Engineer: A glutamate ringed by the binder's basic side chains stands out at this site. The target is a globin from Euthyneura, and the binder is a 72-residue minibinder.

Target sequence: MAEGASINSGGGGDTRGSHQPPTPDPRLPLTAMQIFKLKKNWKGVKRRLDDTGVEMLIRLFRLEPSTQAQFRDIRHLDTEEQLRTSEELEKHGGAMMASLDEIVNNIENVDEALEKMSQVAQQHRQIQGFTAEQFLLMEQPFLDAIRIILEDRFTDNMDTIYRILIKFILDHLVKAAS

Starting binder: SSFTREEIERLAAFVAALLRVAIERAEGEGVEVPDEFDNAELDRISPETKAIAKLAQRQLRLLKYLLEQAAQ

Here is the predicted structure of the unmutated complex.
């Protein structure tokens, strides 16, 4: 445990407003320091949410082409040129990233973050042909998009933090959509 | 991939021109754009200026992709 190897065996005390530092929520796989670094680093992503979303979706479609068919207004696009200049794809990617941004902003409020994930999951259940396991396809597209957008700010440490974050999110999305 | 060097240069000039227009319009609307348009700035400008900025962003996205391919 990075927090000075402190023992957490009895650390499940009450939350906010305590005379002691808040105990980490056991549902979060991130330390307080990792969350701090995440929020700081995420500012770079927030400046380019639409670009990030476009990159994620293009990579999703490359990974599993059948997923593109679930987007009626862009299923006809064939080339990187068409996809990268599509206003419709940009709107889909932007909406996806807005949801992700809300989750990241609320990550310390685990109940609120999970509620948003449940809302996202329910919205996807209504899509013809969608299966909950399809959320898992987003892991590598997310990491690759973030790496491209952040460039030098995507350090090995941030790669580790983003892998933990996206696994946490996608695992809960799958559960909520099942 | 199918874009010639001349076509890439023309796209770059087009993107630069669109960005200059969008930034000048945004400043006239009271919105400073020090580097790139972010979502907060896009939400504060007029629909007409936003349309120009968004077109520039989409063309810039294509340009960056083409330049990356050409460098490989």
């Amino acid at each position: 445990m990075a927090e000075g190897a402190s023992i957490n065996s009895g650390g499940g005390g009450d939350t906010r407003g305590s005379h002691q530092p808040p105990t980490p929520d056991p549902r979060l796989p991130l330390t307080a320091m990792q969350i701090f670094k995440l929020k700081k680093n995420w500012k770079g992503v927030k400046r380019r949410l639409d670009d990030t979303g476009v990159e994620m979706l293009i990579r999703l479609f490359r990974l599993e082409p059948s997923t593109q068919a679930q987007f009626r207004d862009i299923r006809h696009l064939d080339t990187e040129e068409q996809l990268r200049t599509s206003e419709e794809l940009e709107k889909h990617g932007g909406a996806m990233m807005a949801s992700l941004d809300e989750i990241v902003n609320n990550i310390e409020n685990v109940d609120e973050a999970l509620e948003k994930m449940s809302q996202v999951a329910q919205q996807h259940r209504q899509i013809q042909g969608f299966t909950a396991e399809q959320f898992l396809l987003m892991e590598q597209p997310f990491l690759d998009a973030i790496r491209i957008i952040l460039e030098d700010r995507f350090t090995d440490n941030m790669d580790t933090i983003y892998r933990i974050l996206i696994k946490f999110i996608l695992d809960h999305l799958v559960k909520a959509a099942s | 991939s199918s874009f010639t060097r001349e076509e890439i240069e023309r796209l770059a000039a087009f993107v630069a021109a669109l960005l200059r227009v969008a930034i000048e319009r945004a400043e006239g609307e009271g919105v400073e754009v020090p580097d790139e348009f972010d979502n907060a700035e896009l939400d504060r400008i007029s629909p007409e200026t936003k349309a120009i900025a968004k077109l520039a962003q989409r063309q810039l996205r294509l340009l960056k992709y083409l330049l990356e391919q050409a460098a490989q």

How do they meet?

Analyst: Every structure here is a computed model, and every outcome is a prediction drawn from those models rather than a measurement. That glutamate is target E90, which forms salt bridges with K54, R58 and R61 on the binder's helix 3. K54 also pairs with target D50, and R61 with target D51. Further along that helix, L62 and Y65 rest against the target stretch from E80 to T85, while K64 sits near target R48. From the binder's loops, F3 touches target E81 and D38 touches target R47.

Engineer: Take that as the parent sequence. If we make D38G and R58K, do we lose affinity?

Analyst: Yes, predicted affinity falls sharply, and the variant has no reliable modeled pose. In the parent, binder D38 lies against target R47, and R58 lies along target T85, E87 and E90. Lysine keeps the charge but lacks arginine's broad, flat guanidinium group, while glycine removes a side chain and may loosen the loop. Either could be responsible, and neither is kept.

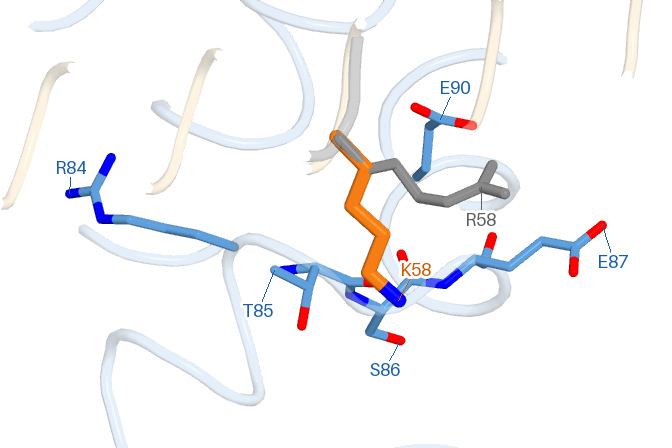
R58K is overlaid on the parent's pose, with the old side chain gray, the new one orange, and target R84, T85, S86, E87 and E90 blue. Here and below, any dashes link polar atoms that lie close in one sampled model; the discussion ignores those that don't recur across predictions.

Engineer: Would R58Y alone strengthen how the binder grips the target?

Analyst: No, the predicted grip is far weaker, with no dependable placement of the binder. Tyrosine offers a flat surface for packing but cannot form a salt bridge with target E90. The likely lesson is that bulk is not enough beside these glutamates. R58 stays.

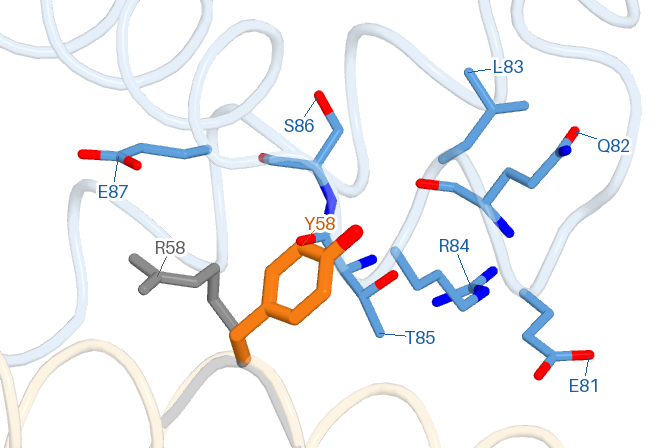
R58Y is overlaid on the parent's pose beside the target stretch from E81 to E87.

Engineer: Do F37R and Y65F together weaken or strengthen the grip?

Analyst: They weaken it greatly in the prediction. Binder F37, in a loop, only grazes target R47, whereas R37 presses against target R48, bringing positive charges together. F65 keeps the tyrosine's contacts with target E80 and R84 and adds E81, and binder Q57 now touches target D51. Charge repulsion or the missing hydroxyl could outweigh those added contacts, but this step cannot separate them. The parent sequence stands.

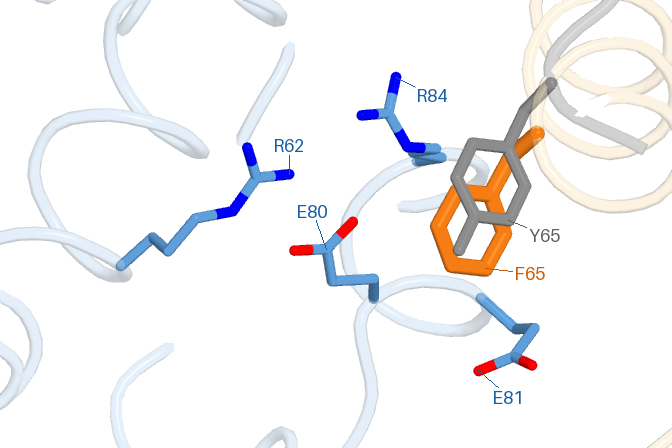
Y65F is shown with target R62, E80, E81 and R84.

Engineer: If we introduce V21E and L60R, should we expect the binder to improve?

Analyst: Yes, improvement is expected. Neither position 21 in helix 1 nor position 60 in helix 3 holds a steady contact with the target, before or after, and binder F3 even loses its contact with target E81. The contacts therefore do not explain the gain. Both mutations replace a hydrophobic side chain with a charged one that suits helices, so the effect may lie within the binder. Both enter the parent sequence.

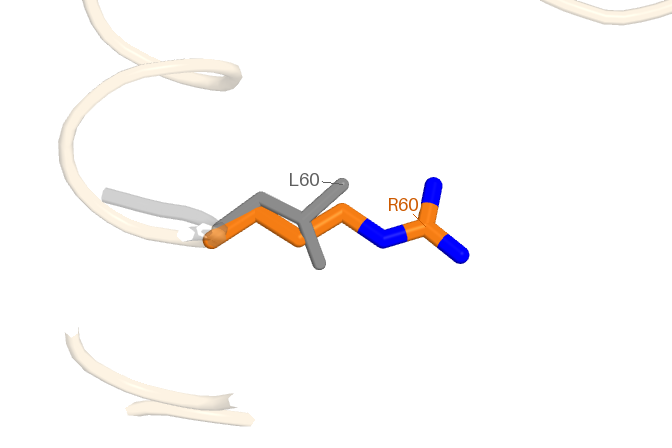
L60R is shown with no target residue close enough to draw.

Engineer: Is A22G with R44L bad news for binding?

Analyst: Yes, predicted binding suffers badly, and the binder's position becomes uncertain. A22 in helix 1 and R44 in helix 2 have no lasting target contact to lose. Glycine tends to destabilize helices, and leucine puts a greasy group where a charge sits, so either might disturb the fold. Both are dropped.

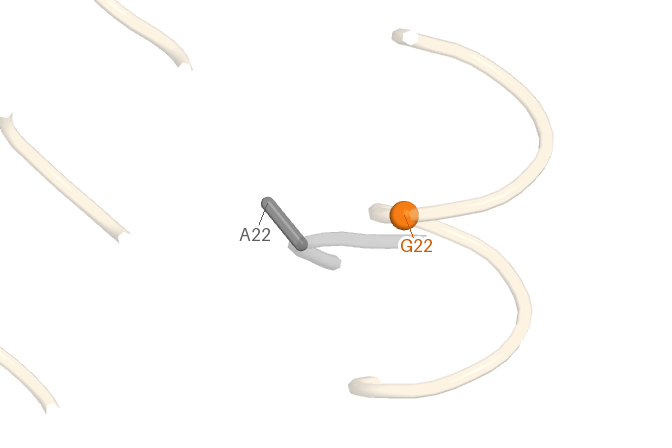
A22G is overlaid on the parent's pose, with no target residue in drawing range.

Engineer: If we make N39S, do we lose affinity?

Analyst: Yes, computed affinity falls. Neither asparagine nor serine at this helix 2 position touches the target consistently, so the interface offers no direct explanation. Asparagine may help shape the backbone next to binder D38, though that is only an inference. The parent sequence keeps N39.

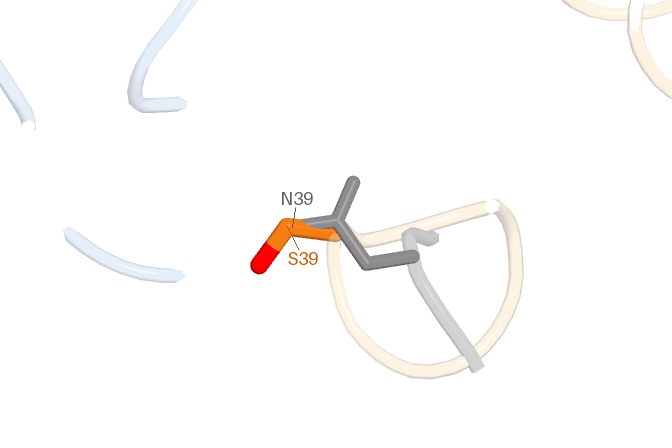
N39S is shown with no target residue near enough to include.

Engineer: Would D35M with L62E strengthen the binder's hold?

Analyst: No, the modeled hold is much weaker, and no trustworthy pose emerges. In the parent, loop residue D35 forms a salt bridge with target R47, which methionine cannot make. Binder L62 rests on target E81 and T85, so glutamate there would put a negative charge beside another. That repulsion is a plausible cause, although the step does not isolate it. Neither mutation carries forward.

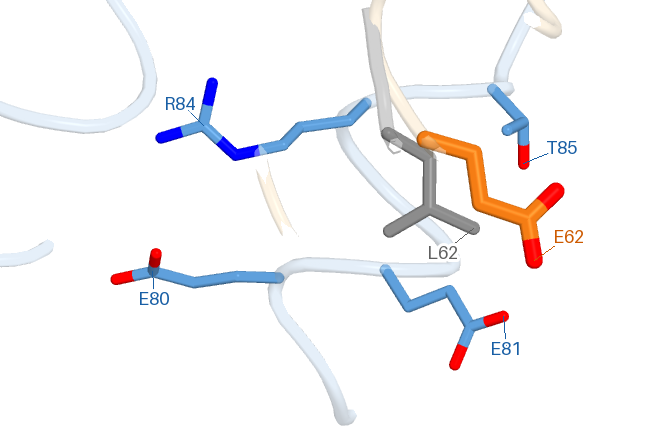
L62E is shown with target E80, E81, R84 and T85.

Engineer: If we introduce P34S and A40S, should we expect an improvement?

Analyst: Yes, predicted binding improves. Loop position 34 and helix 2 position 40 lack steady target contacts in either form. Replacing proline may let the loop settle differently, but the contacts give no reason for the gain, and neither serine can take the credit alone. The salt bridge from binder D35 to target R47 disappears, which suggests it is dispensable and casts more suspicion on L62E in the previous step. Both serines join the parent sequence.

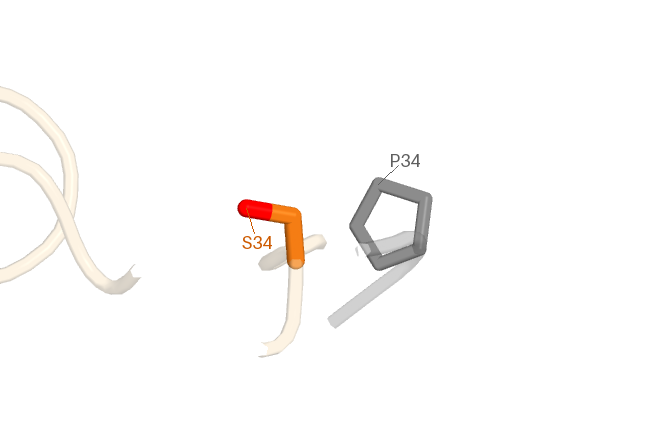
P34S is shown with no target residue close enough to draw.

Engineer: Is K54L with L62Y bad news for binding?

Analyst: Yes, binding is predicted to suffer severely, with no convincing arrangement of the complex. Leucine cannot replace the salt bridges from binder K54 to target D50 and E90. Tyrosine at 62 needs more room than leucine and may fit poorly against target E81 and T85. Either could account for the loss, so K54 and L62 remain.

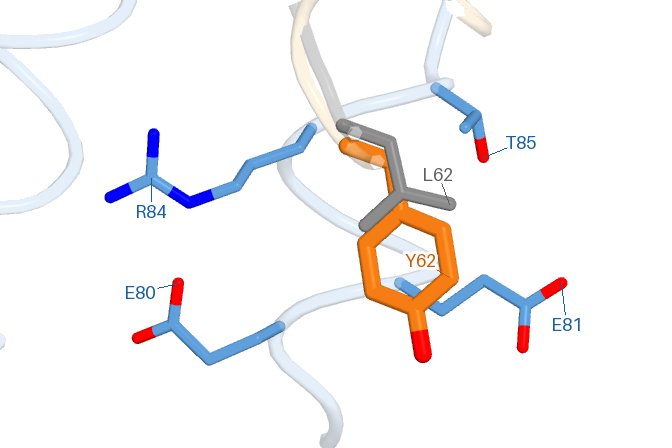
L62Y is shown with target E80, E81, R84 and T85.

Engineer: If we make F3Y and L55S, do we lose affinity?

Analyst: Yes, expected affinity drops. Binder F3 is back against target E81 in this parent, and Y3 keeps that contact while adding a hydrogen bond to it. Position 55 in helix 3 has no stable target contact either way, yet nearby R58 loses its packing against target E90. Perhaps L55 supports that part of the helix, but the two effects are entangled. A new hydrogen bond does not guarantee a better design, and the pair is discarded.

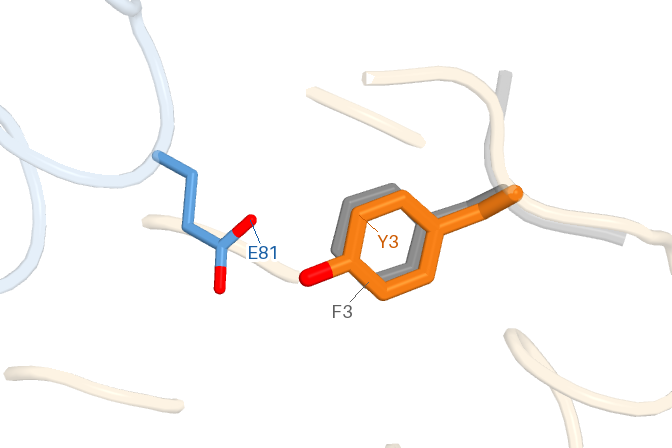
F3Y is shown with target E81.

Engineer: Would Q59T with Y65F strengthen the grip?

Analyst: No, the computed grip is far weaker. On helix 3, Q59 just brushes target T85, and threonine loses that touch. F65 again adds target E81 to its contacts with E80 and R84, and binder E36 comes to rest on target R48. Both steps containing Y65F fare very poorly, which hints that the hydroxyl matters in these charged surroundings. Still, neither tests it alone, and threonine's branching could strain the helix. The parent sequence is unchanged.

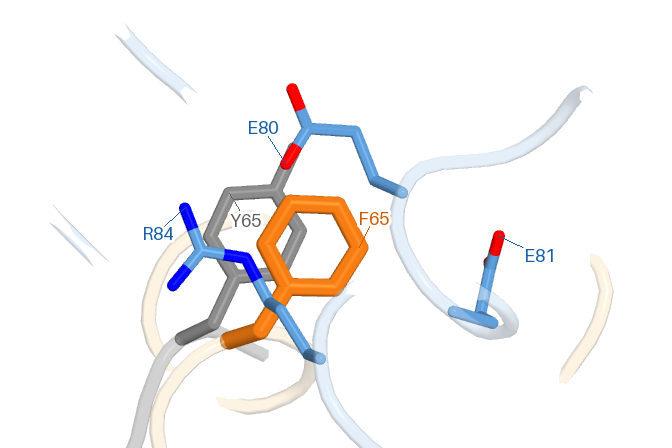
Y65F is shown with target E80, E81 and R84.

Engineer: Would D38I with N39H tighten the binder's hold?

Analyst: No, the predicted hold weakens greatly, and the binder cannot be placed with confidence. In the parent, D38 lies against target R47, and N39 now skims target L49 and D50. Isoleucine removes a negative charge from beside an arginine, while histidine brings a larger ring. Earlier changes at both positions also lose ground, so this junction of loop and helix seems sensitive. Neither mutation is kept.

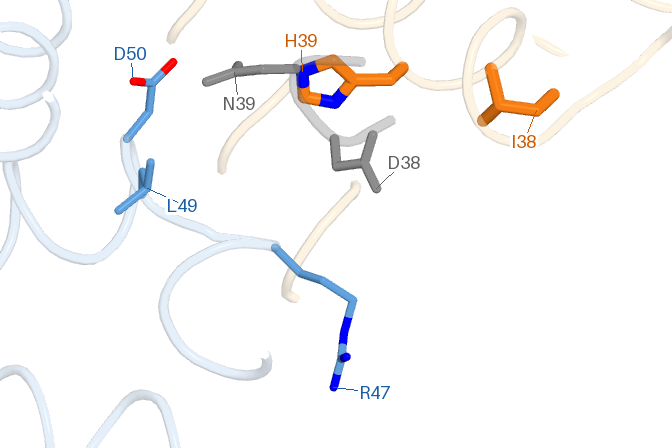
D38I and N39H are overlaid on the parent's pose with target R47, L49 and D50.

Engineer: Does R58T weaken or strengthen the grip?

Analyst: It weakens the predicted grip severely and leaves no reliable pose. Threonine is short and neutral, so it probably cannot span target T85, E87 and E90 as arginine does, and it cannot form the salt bridge. Together with R58Y, this points to a need for reach and positive charge. The parent sequence retains R58.

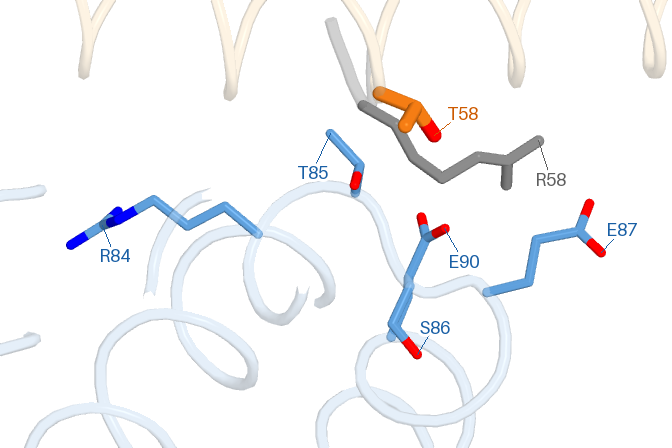
R58T is shown with target R84, T85, S86, E87 and E90.

Engineer: If we introduce D38E and R61P, should we expect the binder to improve?

Analyst: No, expect a steep decline, with no well-defined complex. Binder R61 bridges target D51 and E90, lies against V54 and R84, and hydrogen bonds to the backbone of R84. Proline cannot reproduce that network and may kink helix 3. D38E keeps the charge beside target R47 but lengthens the side chain. Chemistry makes proline the likelier culprit, though the pairing leaves that unproven. Both are dropped.

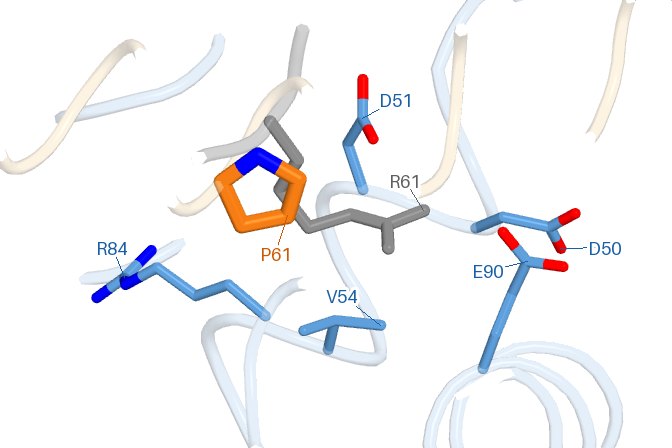
R61P is overlaid on the parent's pose with target D50, D51, V54, R84 and E90.

Engineer: Is K64R bad news for binding?

Analyst: No, it is good news: predicted binding rises. On helix 3, K64 sits near the like charge of target R48 without a compensating salt bridge to the target. R64 is still close to R48, but it packs against that side chain and forms a salt bridge with target D51. Arginines can lie together when a nearby carboxylate offsets their charge, which may be what happens here. The mutation is kept.

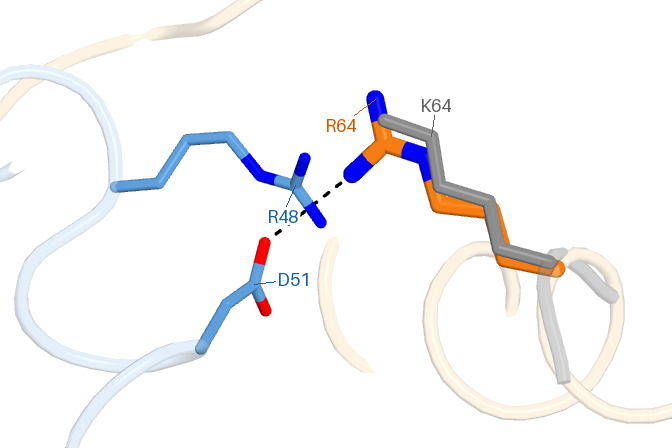
K64R is shown with target R48 and D51.

Engineer: Which design comes out best overall?

Analyst: The one carrying V21E, P34S, A40S, L60R and K64R. It is predicted to bind far better than the start, and its interface is modeled with confidence.

Final binder: SSFTREEIERLAAFVAALLREAIERAEGEGVEVSDEFDNSELDRISPETKAIAKLAQRQRRLLRYLLEQAAQ

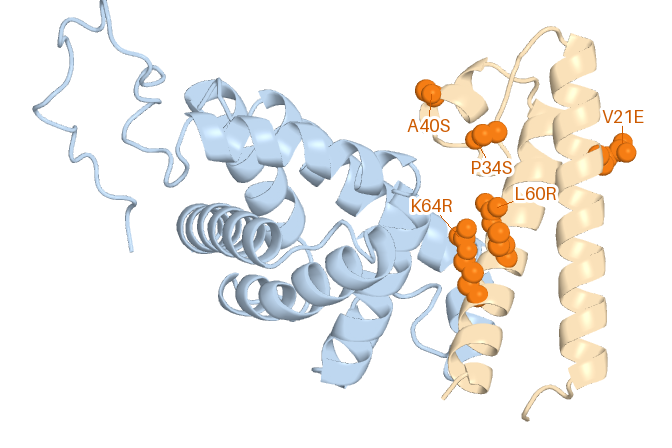
The whole final complex is shown with the target pale blue, the binder pale orange, and side chains that differ from the start as orange spheres.

Engineer: What does this target want from a binder?

Analyst: The predictions favor a helix presenting long, positive side chains: K54, R58 and R61 around target E90, with K54 also reaching D50, and R61 and R64 reaching D51. Beside them, they favor leucine at 62 against target E81 and T85, and probably tyrosine at 65 against E80 and R84. At the edges, binder F3, E36 and D38 rest on target E81, R48 and R47 respectively. Away from the contacts, V21E with L60R and P34S with A40S help as pairs, for reasons that remain unclear.

The predictions argue most directly against neutral replacements for binder R58 and against serine at 39. Paired mutations add less certain warnings against losing K54, R61 or D38, placing an acid or a large ring at 62, adding positive charge near target R48 without an acidic partner, and putting glycine or proline into the helices.